# Editing a minibinder against a Thalassotalea lipoprotein

The target, a Thalassotalea lipoprotein or one domain of it: MFKHSVILLLLTVITACANRSTNLTQMNTDIRHYITANDMTAVDRVTSFRFHGWNSISDEFLVLTSSPKRKYLIELLGYCSDIRWAHTIKLERSMDSSLHAKFDSIGIPGQPALNCRIEKIYPITSEQEDVIFAIKNPPEEETSNQ

The starting binder, 73 residues long: ENYYDDDYFYFILKKRNGIEDVILYYPSDYFDEVISVLKSLIKDNFYVRMASAPKKDREEFLKELKEILEEYR

The predicted pose of the binder on its target:
């Protein structure tokens, strides 16, 4: 009884460890696959956008929050390596009340050379956000050398 | 919805030009770093739109923030 439960848990951990050897490239690929598989459509502009929150995902993706039910998966042009670990981000907008793909950017205060242009904006549901966060944080993760 | 965390500093600042927004999200042991970043932003013409500090530091932090706002307003 306990032996079978322990063996099952060990097998799960081994699989999770193998998954964790996947680097940022695989994470970004999995997010893009999810976007395609769900026929997600980017928007050029979000009206009435208020910068209320954010969550790091990878060096190419993050989530911006305007309200609890207005969340957006942001794809950055090129990679933005420091954004994953930043405690502070800056949103630079072309217009105060909206968010525009191609014209707006994400940066870090005090790092003027870091200017990560927004390439695409995907409106997302809470369910879609949960899937995207699961790609970032797979169950039973362990750090491995790659 | 409230975006507060008892263990974190959380700030939303907006530049008076209207087009730059900043969010700070620091663990509670980053008190001095948060103060330094806030000083820099307020000096660069940002104002605090929303502020939250860990319960244990809130009184001391708000005193420091008030002094910064009075100095650079």
């Amino acid at each position: 009884m306990f032996k079978h439960s322990v063996i099952l848990l060990l097998l799960t951990v081994i699989t999770a460890c193998a998954n964790r050897s996947t680097n940022l490239t695989q994470m970004n690929t999995d997010i893009r696959h999810y976007i395609t598989a769900n026929d997600m459509t980017a928007v050029d502009r979000v009206t009435s956008f208020r910068f209320h929150g954010w969550n790091s995902i990878s060096d190419e993706f993050l989530v911006l929050t305007s309200s609890p039910k207005r969340k957006y998966l942001i794809e950055l042009l090129g990679y933005c390596s420091d954004i994953r670990w930043a405690h502070t981000i800056k949103l630079e907008r072309s217009m105060d009340s909206s968010l525009h793909a191609k014209f707006d950017s994400i940066g870090i205060p005090g790092q003027p050379a870091l200017n990560c242009r927004i390439e695409k904006i995907y409106p997302i549901t809470s369910e879609q956000e949960d899937v995207i966060f699961a790609i970032k944080n797979p169950p039973e993760e362990e750090t491995s050398n790659q | 919805e409230n975006y507060y965390d008892d263990d974190y500093f959380y700030f939303i600042l907006k530049k008076r030009n209207g087009i730059e927004d900043v969010i700070l999200y620091y663990p509670s042991d980053y008190f001095d770093e948060v103060i330094s970043v806030l000083k820099s932003l307020i000096k660069d013409n940002f104002y605090v739109r929303m502020a939250s500090a860990p319960k244990k530091d809130r009184e001391e932090f708000l005193k420091e923030l008030k002094e910064i706002l009075e100095e650079y307003r």

The binder's second strand pairs, backbone to backbone, with the target's stretch from His87 to Arg93. Binder side chains also reach a neighboring target segment, Arg50 to Trp54. All structures and binding outcomes here are predictions from modeled complexes, not measurements.

Each mutant is compared with the parent sequence, the best design so far. Edited residues always belong to the binder.

## 1. Position 30

Problem: Loop residue Tyr30 grazes the target's His87. Is the tyrosine 30 to leucine mutant predicted to bind worse than the parent sequence?

Solution: Yes, far worse, with no reliable binding pose. So light a contact does not explain the loss.

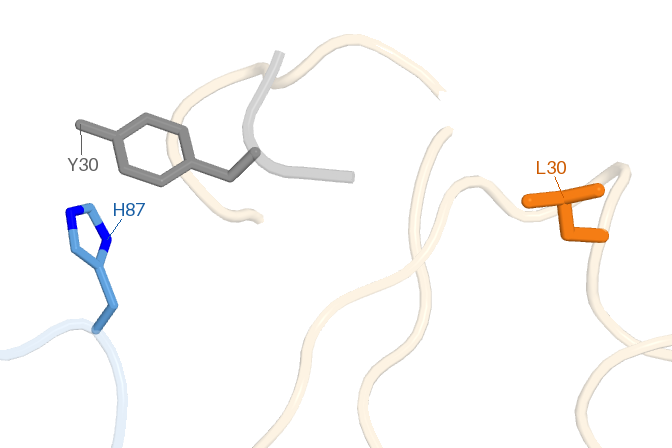
Tyrosine 30 to leucine on the parent pose beside target His87, with the old side chain gray, the new orange and target residues blue. Only one of the repeated predictions is pictured each time, with dashes for its possible hydrogen bonds; only those that persist from model to model count as bonds in the text.

## 2. Position 24

Problem: Leu24, in the second strand, rests against the target's Thr88. Which way does leucine 24 to methionine push predicted binding?

Solution: Upward, and this mutant becomes the parent sequence. Methionine keeps the Thr88 contact, though binder Arg49 loses a hydrogen bond to the target's Phe51 backbone. The flexible, unbranched side chain may fit more comfortably.

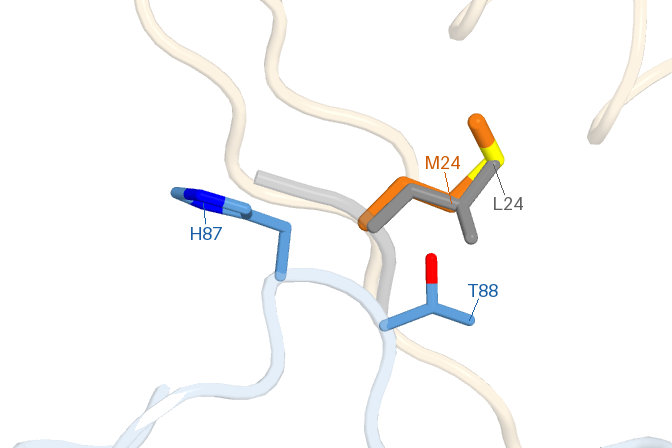
Leucine 24 to methionine, with target His87 and Thr88.

## 3. Position 14

Problem: Lys14, in the first strand, forms a salt bridge with the target's Asp96 and lies near its Arg93. If we change lysine 14 to arginine, do we lose predicted affinity?

Solution: Yes, it falls steeply, and no dependable pose emerges. The charge is unchanged, so perhaps the bulkier tip sits poorly beside Arg93.

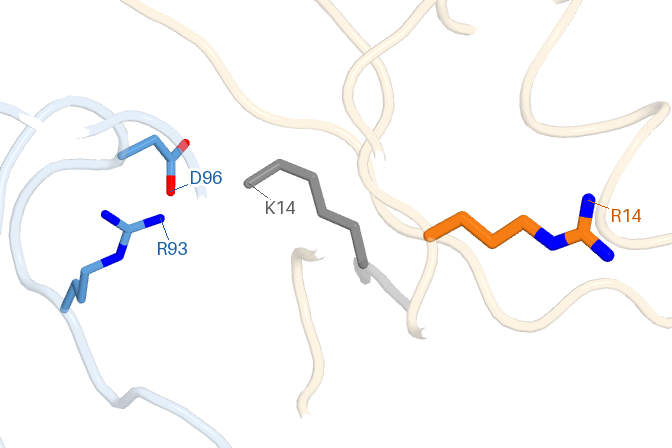
Lysine 14 to arginine on the parent pose, with target Arg93 and Asp96.

## 4. Positions 19 and 22

Problem: Loop residue Ile19 makes a backbone hydrogen bond with the target's Arg93, while second-strand Val22 touches its Lys90 and Pro109. Does combining isoleucine 19 to leucine with valine 22 to alanine outperform the parent sequence in predicted binding?

Solution: Yes, and both edits are carried forward. Leu19 keeps the bond and lies along the target's loop from Arg93 to Asp96, while Ala22 only brushes Ile89 and Lys90. The added loop packing may help, but neither edit is tested alone.

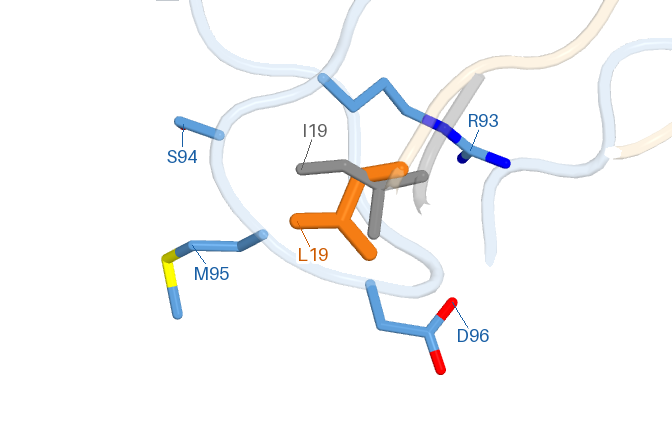
Isoleucine 19 to leucine, with target Arg93, Ser94, Met95 and Asp96.

## 5. Position 1

Problem: Glu1, at the binder's tip, has no consistent target contact. How is glutamate 1 to glutamine predicted to fare against the parent sequence?

Solution: Far worse. Glutamine has no consistent contact either, and binder Leu19 loses touch with the target's Ser94. These small differences leave the drop unexplained.

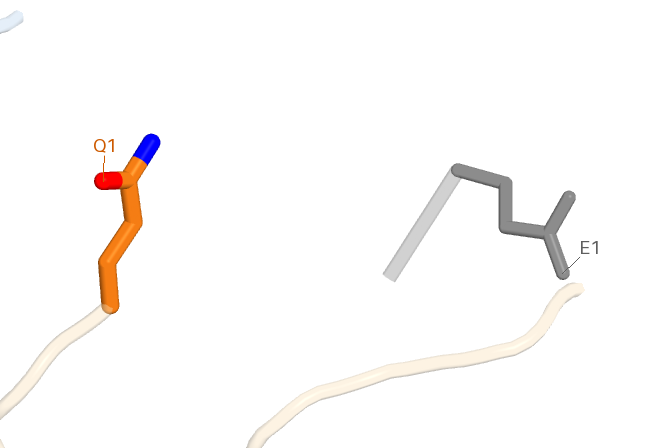
Glutamate 1 to glutamine, with the old binder overlaid on the new pose.

## 6. Position 25

Problem: Tyr25, in the second strand, leans on the target's Trp54 and hydrogen-bonds to His87 through its backbone. Is tyrosine 25 to asparagine predicted to bind worse than the parent sequence?

Solution: Yes, much worse. The binder shifts, Asn25 makes no lasting contact, and binder Leu19 loses its packing against the target's Arg93 and Ser94. A small polar group probably cannot replace the ring against tryptophan.

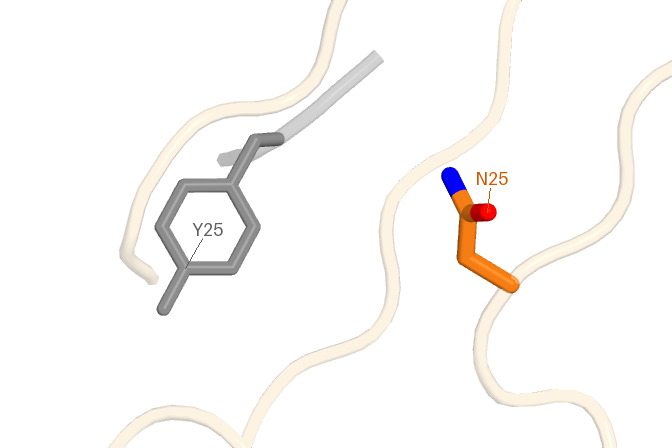
Tyrosine 25 to asparagine, with the old binder overlaid on the new pose.

## 7. Position 12

Problem: Ile12, in the first strand, presses against the target's His52. Where does isoleucine 12 to leucine move predicted binding?

Solution: Sharply downward, leaving no trustworthy pose. The two residues are equal in size, but isoleucine branches nearer the backbone, which favors strands and may suit His52 better.

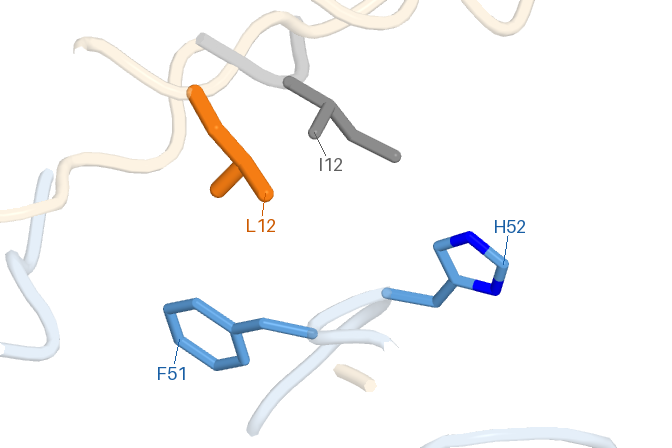
Isoleucine 12 to leucine on the parent pose, with target Phe51 and His52.

## 8. Position 25

Problem: Tyr25 contacts the target's Trp54 and His87. Does changing tyrosine 25 to glutamate cost predicted affinity?

Solution: Yes, a great deal, and the binder cannot be placed with confidence. Like asparagine, glutamate removes the ring, and its charge probably suits Trp54 poorly.

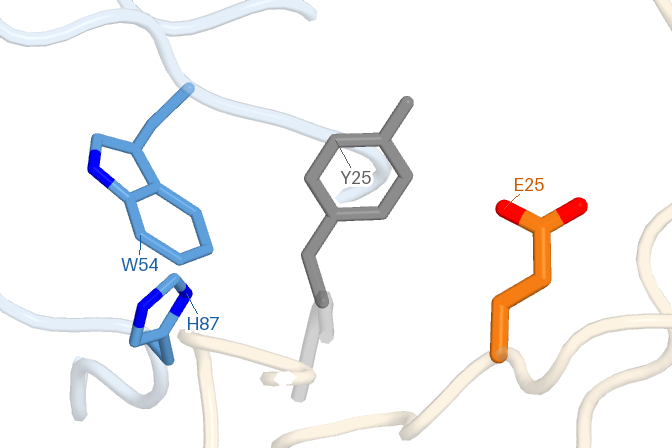
Tyrosine 25 to glutamate on the parent pose, with target Trp54 and His87.

## 9. Positions 2 and 11

Problem: Neither loop residue Asn2 nor first-strand Phe11 regularly touches the target. Is asparagine 2 to phenylalanine, together with phenylalanine 11 to leucine, predicted to outperform the parent sequence?

Solution: No, it underperforms badly, without a reliable pose. Contacts offer no explanation, and either edit could be responsible.

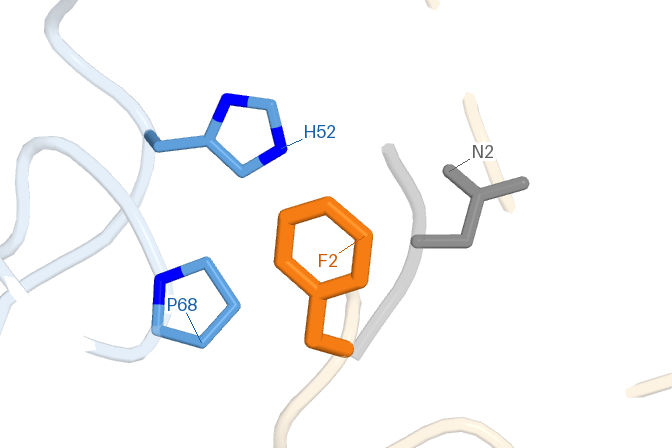
Asparagine 2 to phenylalanine, with target His52 and Pro68.

## 10. Position 49

Problem: Arg49, in the third strand, hydrogen-bonds to the target's His52. How does arginine 49 to methionine compare with the parent sequence in predicted binding?

Solution: It fares better and becomes the parent sequence. Met49 settles against the target's Phe49 and Arg50. Binder Lys14 gains a hydrogen bond to that Phe49's backbone, binder Asp21 trades target Phe51 for Leu91, and binder Tyr30 meets target His87, although Leu19 leaves target Ser94. A neutral chain plausibly keeps useful packing while removing repulsion from Arg50.

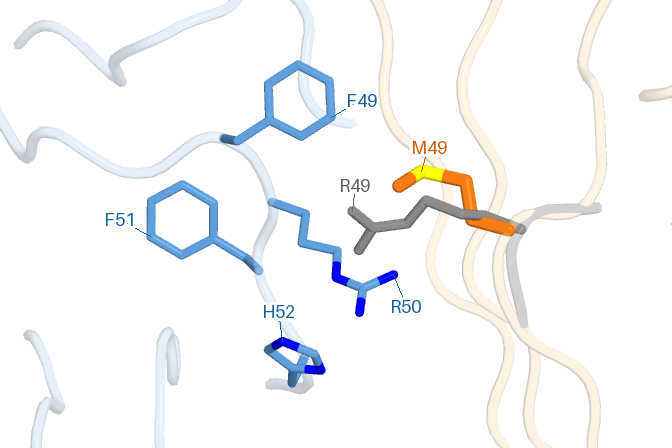
Arginine 49 to methionine, with target Phe49, Arg50, Phe51 and His52.

## 11. Position 20

Problem: Glu20, in the second strand, forms a salt bridge with the target's Lys90 and lies against its Glu92. Is glutamate 20 to lysine predicted to bind worse than the parent sequence?

Solution: Yes, far worse, with no convincing pose. Turning the Lys90 attraction into repulsion probably outweighs any new attraction to Glu92.

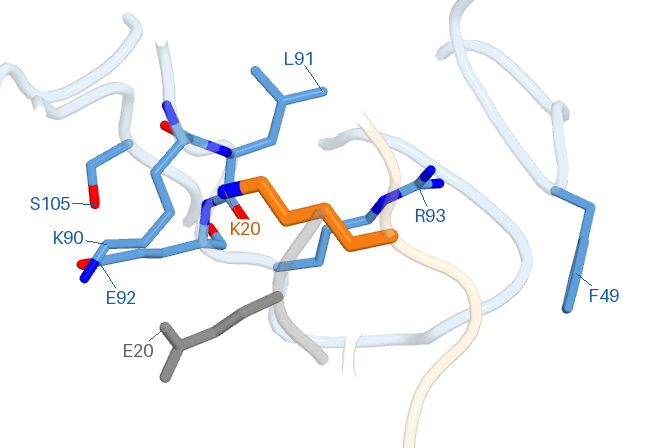
Glutamate 20 to lysine on the parent pose, with target Lys90, Glu92 and their neighbors.

## 12. Position 23

Problem: Ile23, in the second strand, covers the target's Phe51 through Trp54 and pairs with the Ile89 backbone. In which direction does isoleucine 23 to glycine push predicted binding?

Solution: Steeply downward, and the pose becomes uncertain. Glycine likely empties this hydrophobic patch and loosens the pairing strand.

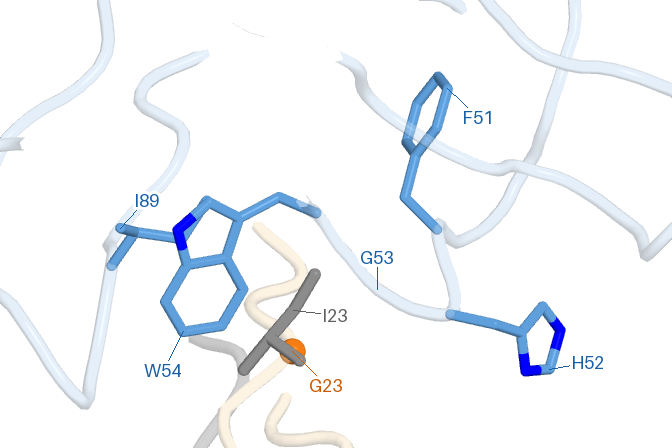
Isoleucine 23 to glycine on the parent pose, with target Phe51 through Trp54 and Ile89.

## 13. Positions 19 and 25

Problem: Leu19 touches the target's Met95 and Asp96 and bonds to Arg93, while Tyr25 meets Trp54 and His87. If we change leucine 19 to phenylalanine and tyrosine 25 to phenylalanine, do we lose predicted affinity?

Solution: Yes, it falls. Both positions keep their backbone bonds, and Phe19 adds packing against the target's Arg93 and Ser94. However, Phe25 misses Trp54, and the contacts that binder Lys14, Asp21 and Tyr30 gained alongside Met49 disappear. These losses may outweigh the gains, but we cannot blame either edit alone.

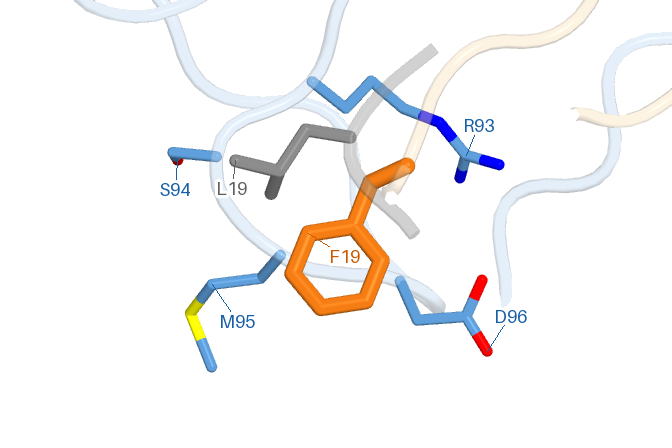
Leucine 19 to phenylalanine, with target Arg93 through Asp96.

## 14. Position 10

Problem: Tyr10, in the first strand, rests on the target's His52 and hydrogen-bonds to its backbone. Does tyrosine 10 to serine outperform the parent sequence in predicted binding?

Solution: No, it underperforms. Ser10 holds no target contact, and binder Met49 loses the target's Arg50. Serine keeps a hydroxyl but is presumably too short to reach His52.

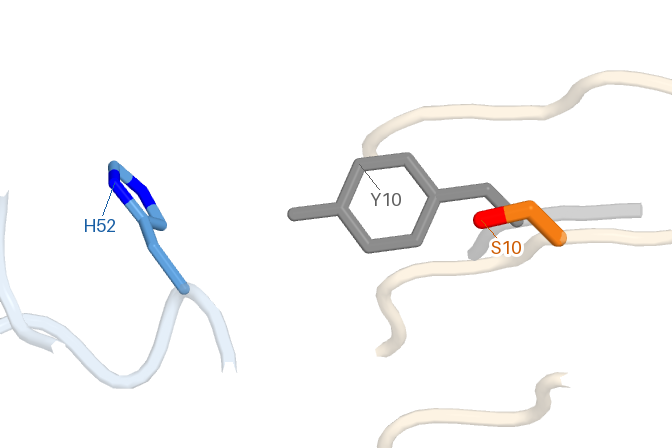
Tyrosine 10 to serine, with target His52.

## 15. Position 46

Problem: Phe46, in the third strand, lies against the target's Lys90. How is phenylalanine 46 to methionine expected to fare against the parent sequence?

Solution: Much worse. The binder shifts and Met46 has no stable contact. Binder Glu20 loses its Lys90 salt bridge, and binder Lys14 and Asp21 lose their contacts with target Phe49 and Leu91, respectively. The ring may hold Lys90 in position for the bridge.

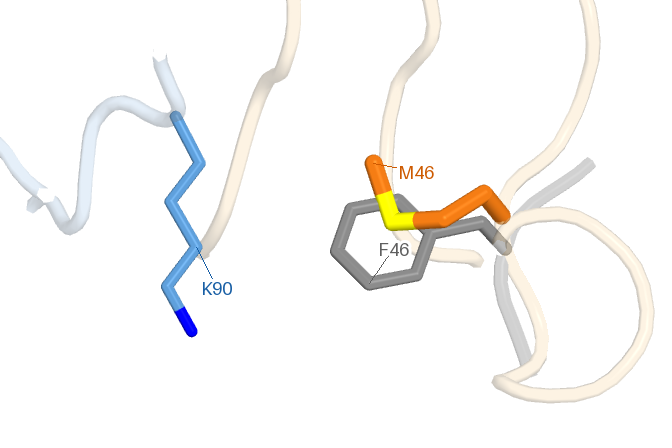
Phenylalanine 46 to methionine, with target Lys90.

## 16. Position 12

Problem: Ile12 still touches the target's His52, now in a binder carrying Met49. Is isoleucine 12 to leucine predicted to bind worse than this parent sequence?

Solution: Yes, far worse, again without a dependable pose. The repeat suggests that side-chain shape matters here in both backgrounds.

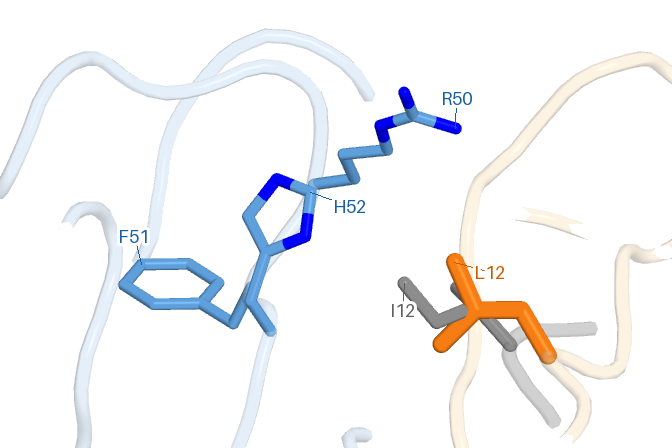
Isoleucine 12 to leucine on the parent pose, with target Arg50, Phe51 and His52.

## 17. Positions 21 and 37

Problem: Second-strand Asp21 pairs with and touches the target's Leu91 and forms a salt bridge with Arg93. Helix residue Val37 skims its Thr88. Which way do aspartate 21 to glutamate and valine 37 to alanine push predicted binding?

Solution: Far downward. Glu21 keeps the backbone bond and bridge but packs against target Phe51 instead of Leu91, while Ala37 still skims Thr88. Binder Lys14, Leu19 and Tyr25 lose target Phe49, Asp96 and Trp54, respectively. The longer acid or the smaller helix residue could be unsettling the fit.

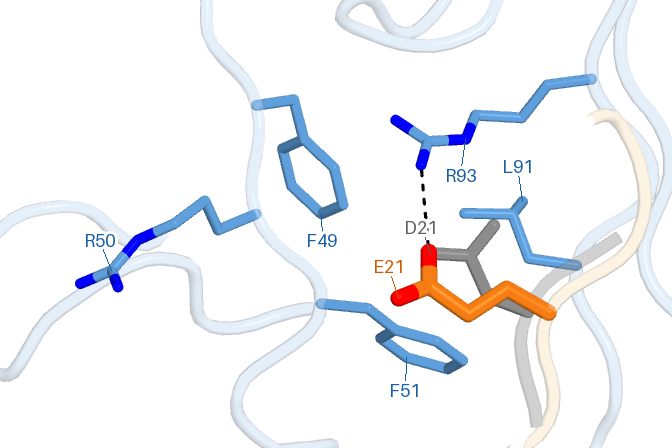
Aspartate 21 to glutamate, with target Phe51, Leu91, Arg93 and their neighbors.

## What this target wants

The best design comes from mutant 10: ENYYDDDYFYFILKKRNGLEDAIMYYPSDYFDEVISVLKSLIKDNFYVMMASAPKKDREEFLKELKEILEEYR

It carries leucine 24 to methionine, isoleucine 19 to leucine, valine 22 to alanine and arginine 49 to methionine. It is predicted to bind far better than the start, with a confidently modeled interface.

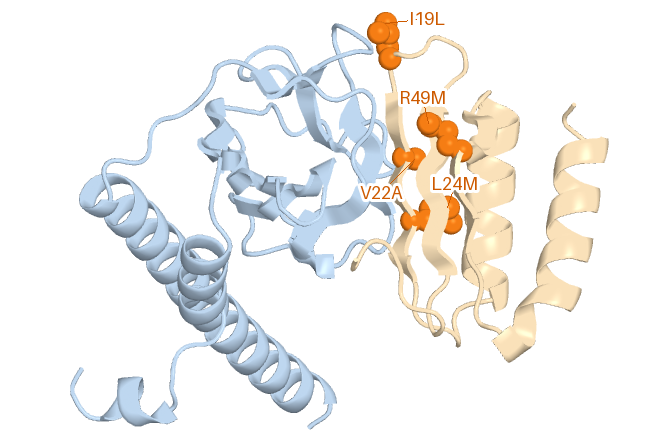
The final complex, with the target pale blue, the binder pale orange and the changed side chains as orange spheres.

The predictions favor a binder strand paired along the target's His87 to Arg93. That strand presents acidic Glu20 and Asp21 to target Lys90 and Arg93, hydrophobic Ile23 and aromatic Tyr25 to the patch around Trp54, and flexible Met24 to Thr88. Around it, they favor binder Tyr10 and Ile12 against target His52, an aromatic ring at binder position 46 against Lys90, and neutral Met49 beside target Arg50. Binder Leu19 and Ala22 are supported only as a pair.

The predictions disfavor reversing the charge at binder position 20, shrinking positions 10 or 23, and placing asparagine or glutamate at 25. Even mild-looking swaps at 12 and 14 are costly, as are the edits tried at 1 and 30, where the contacts give little warning.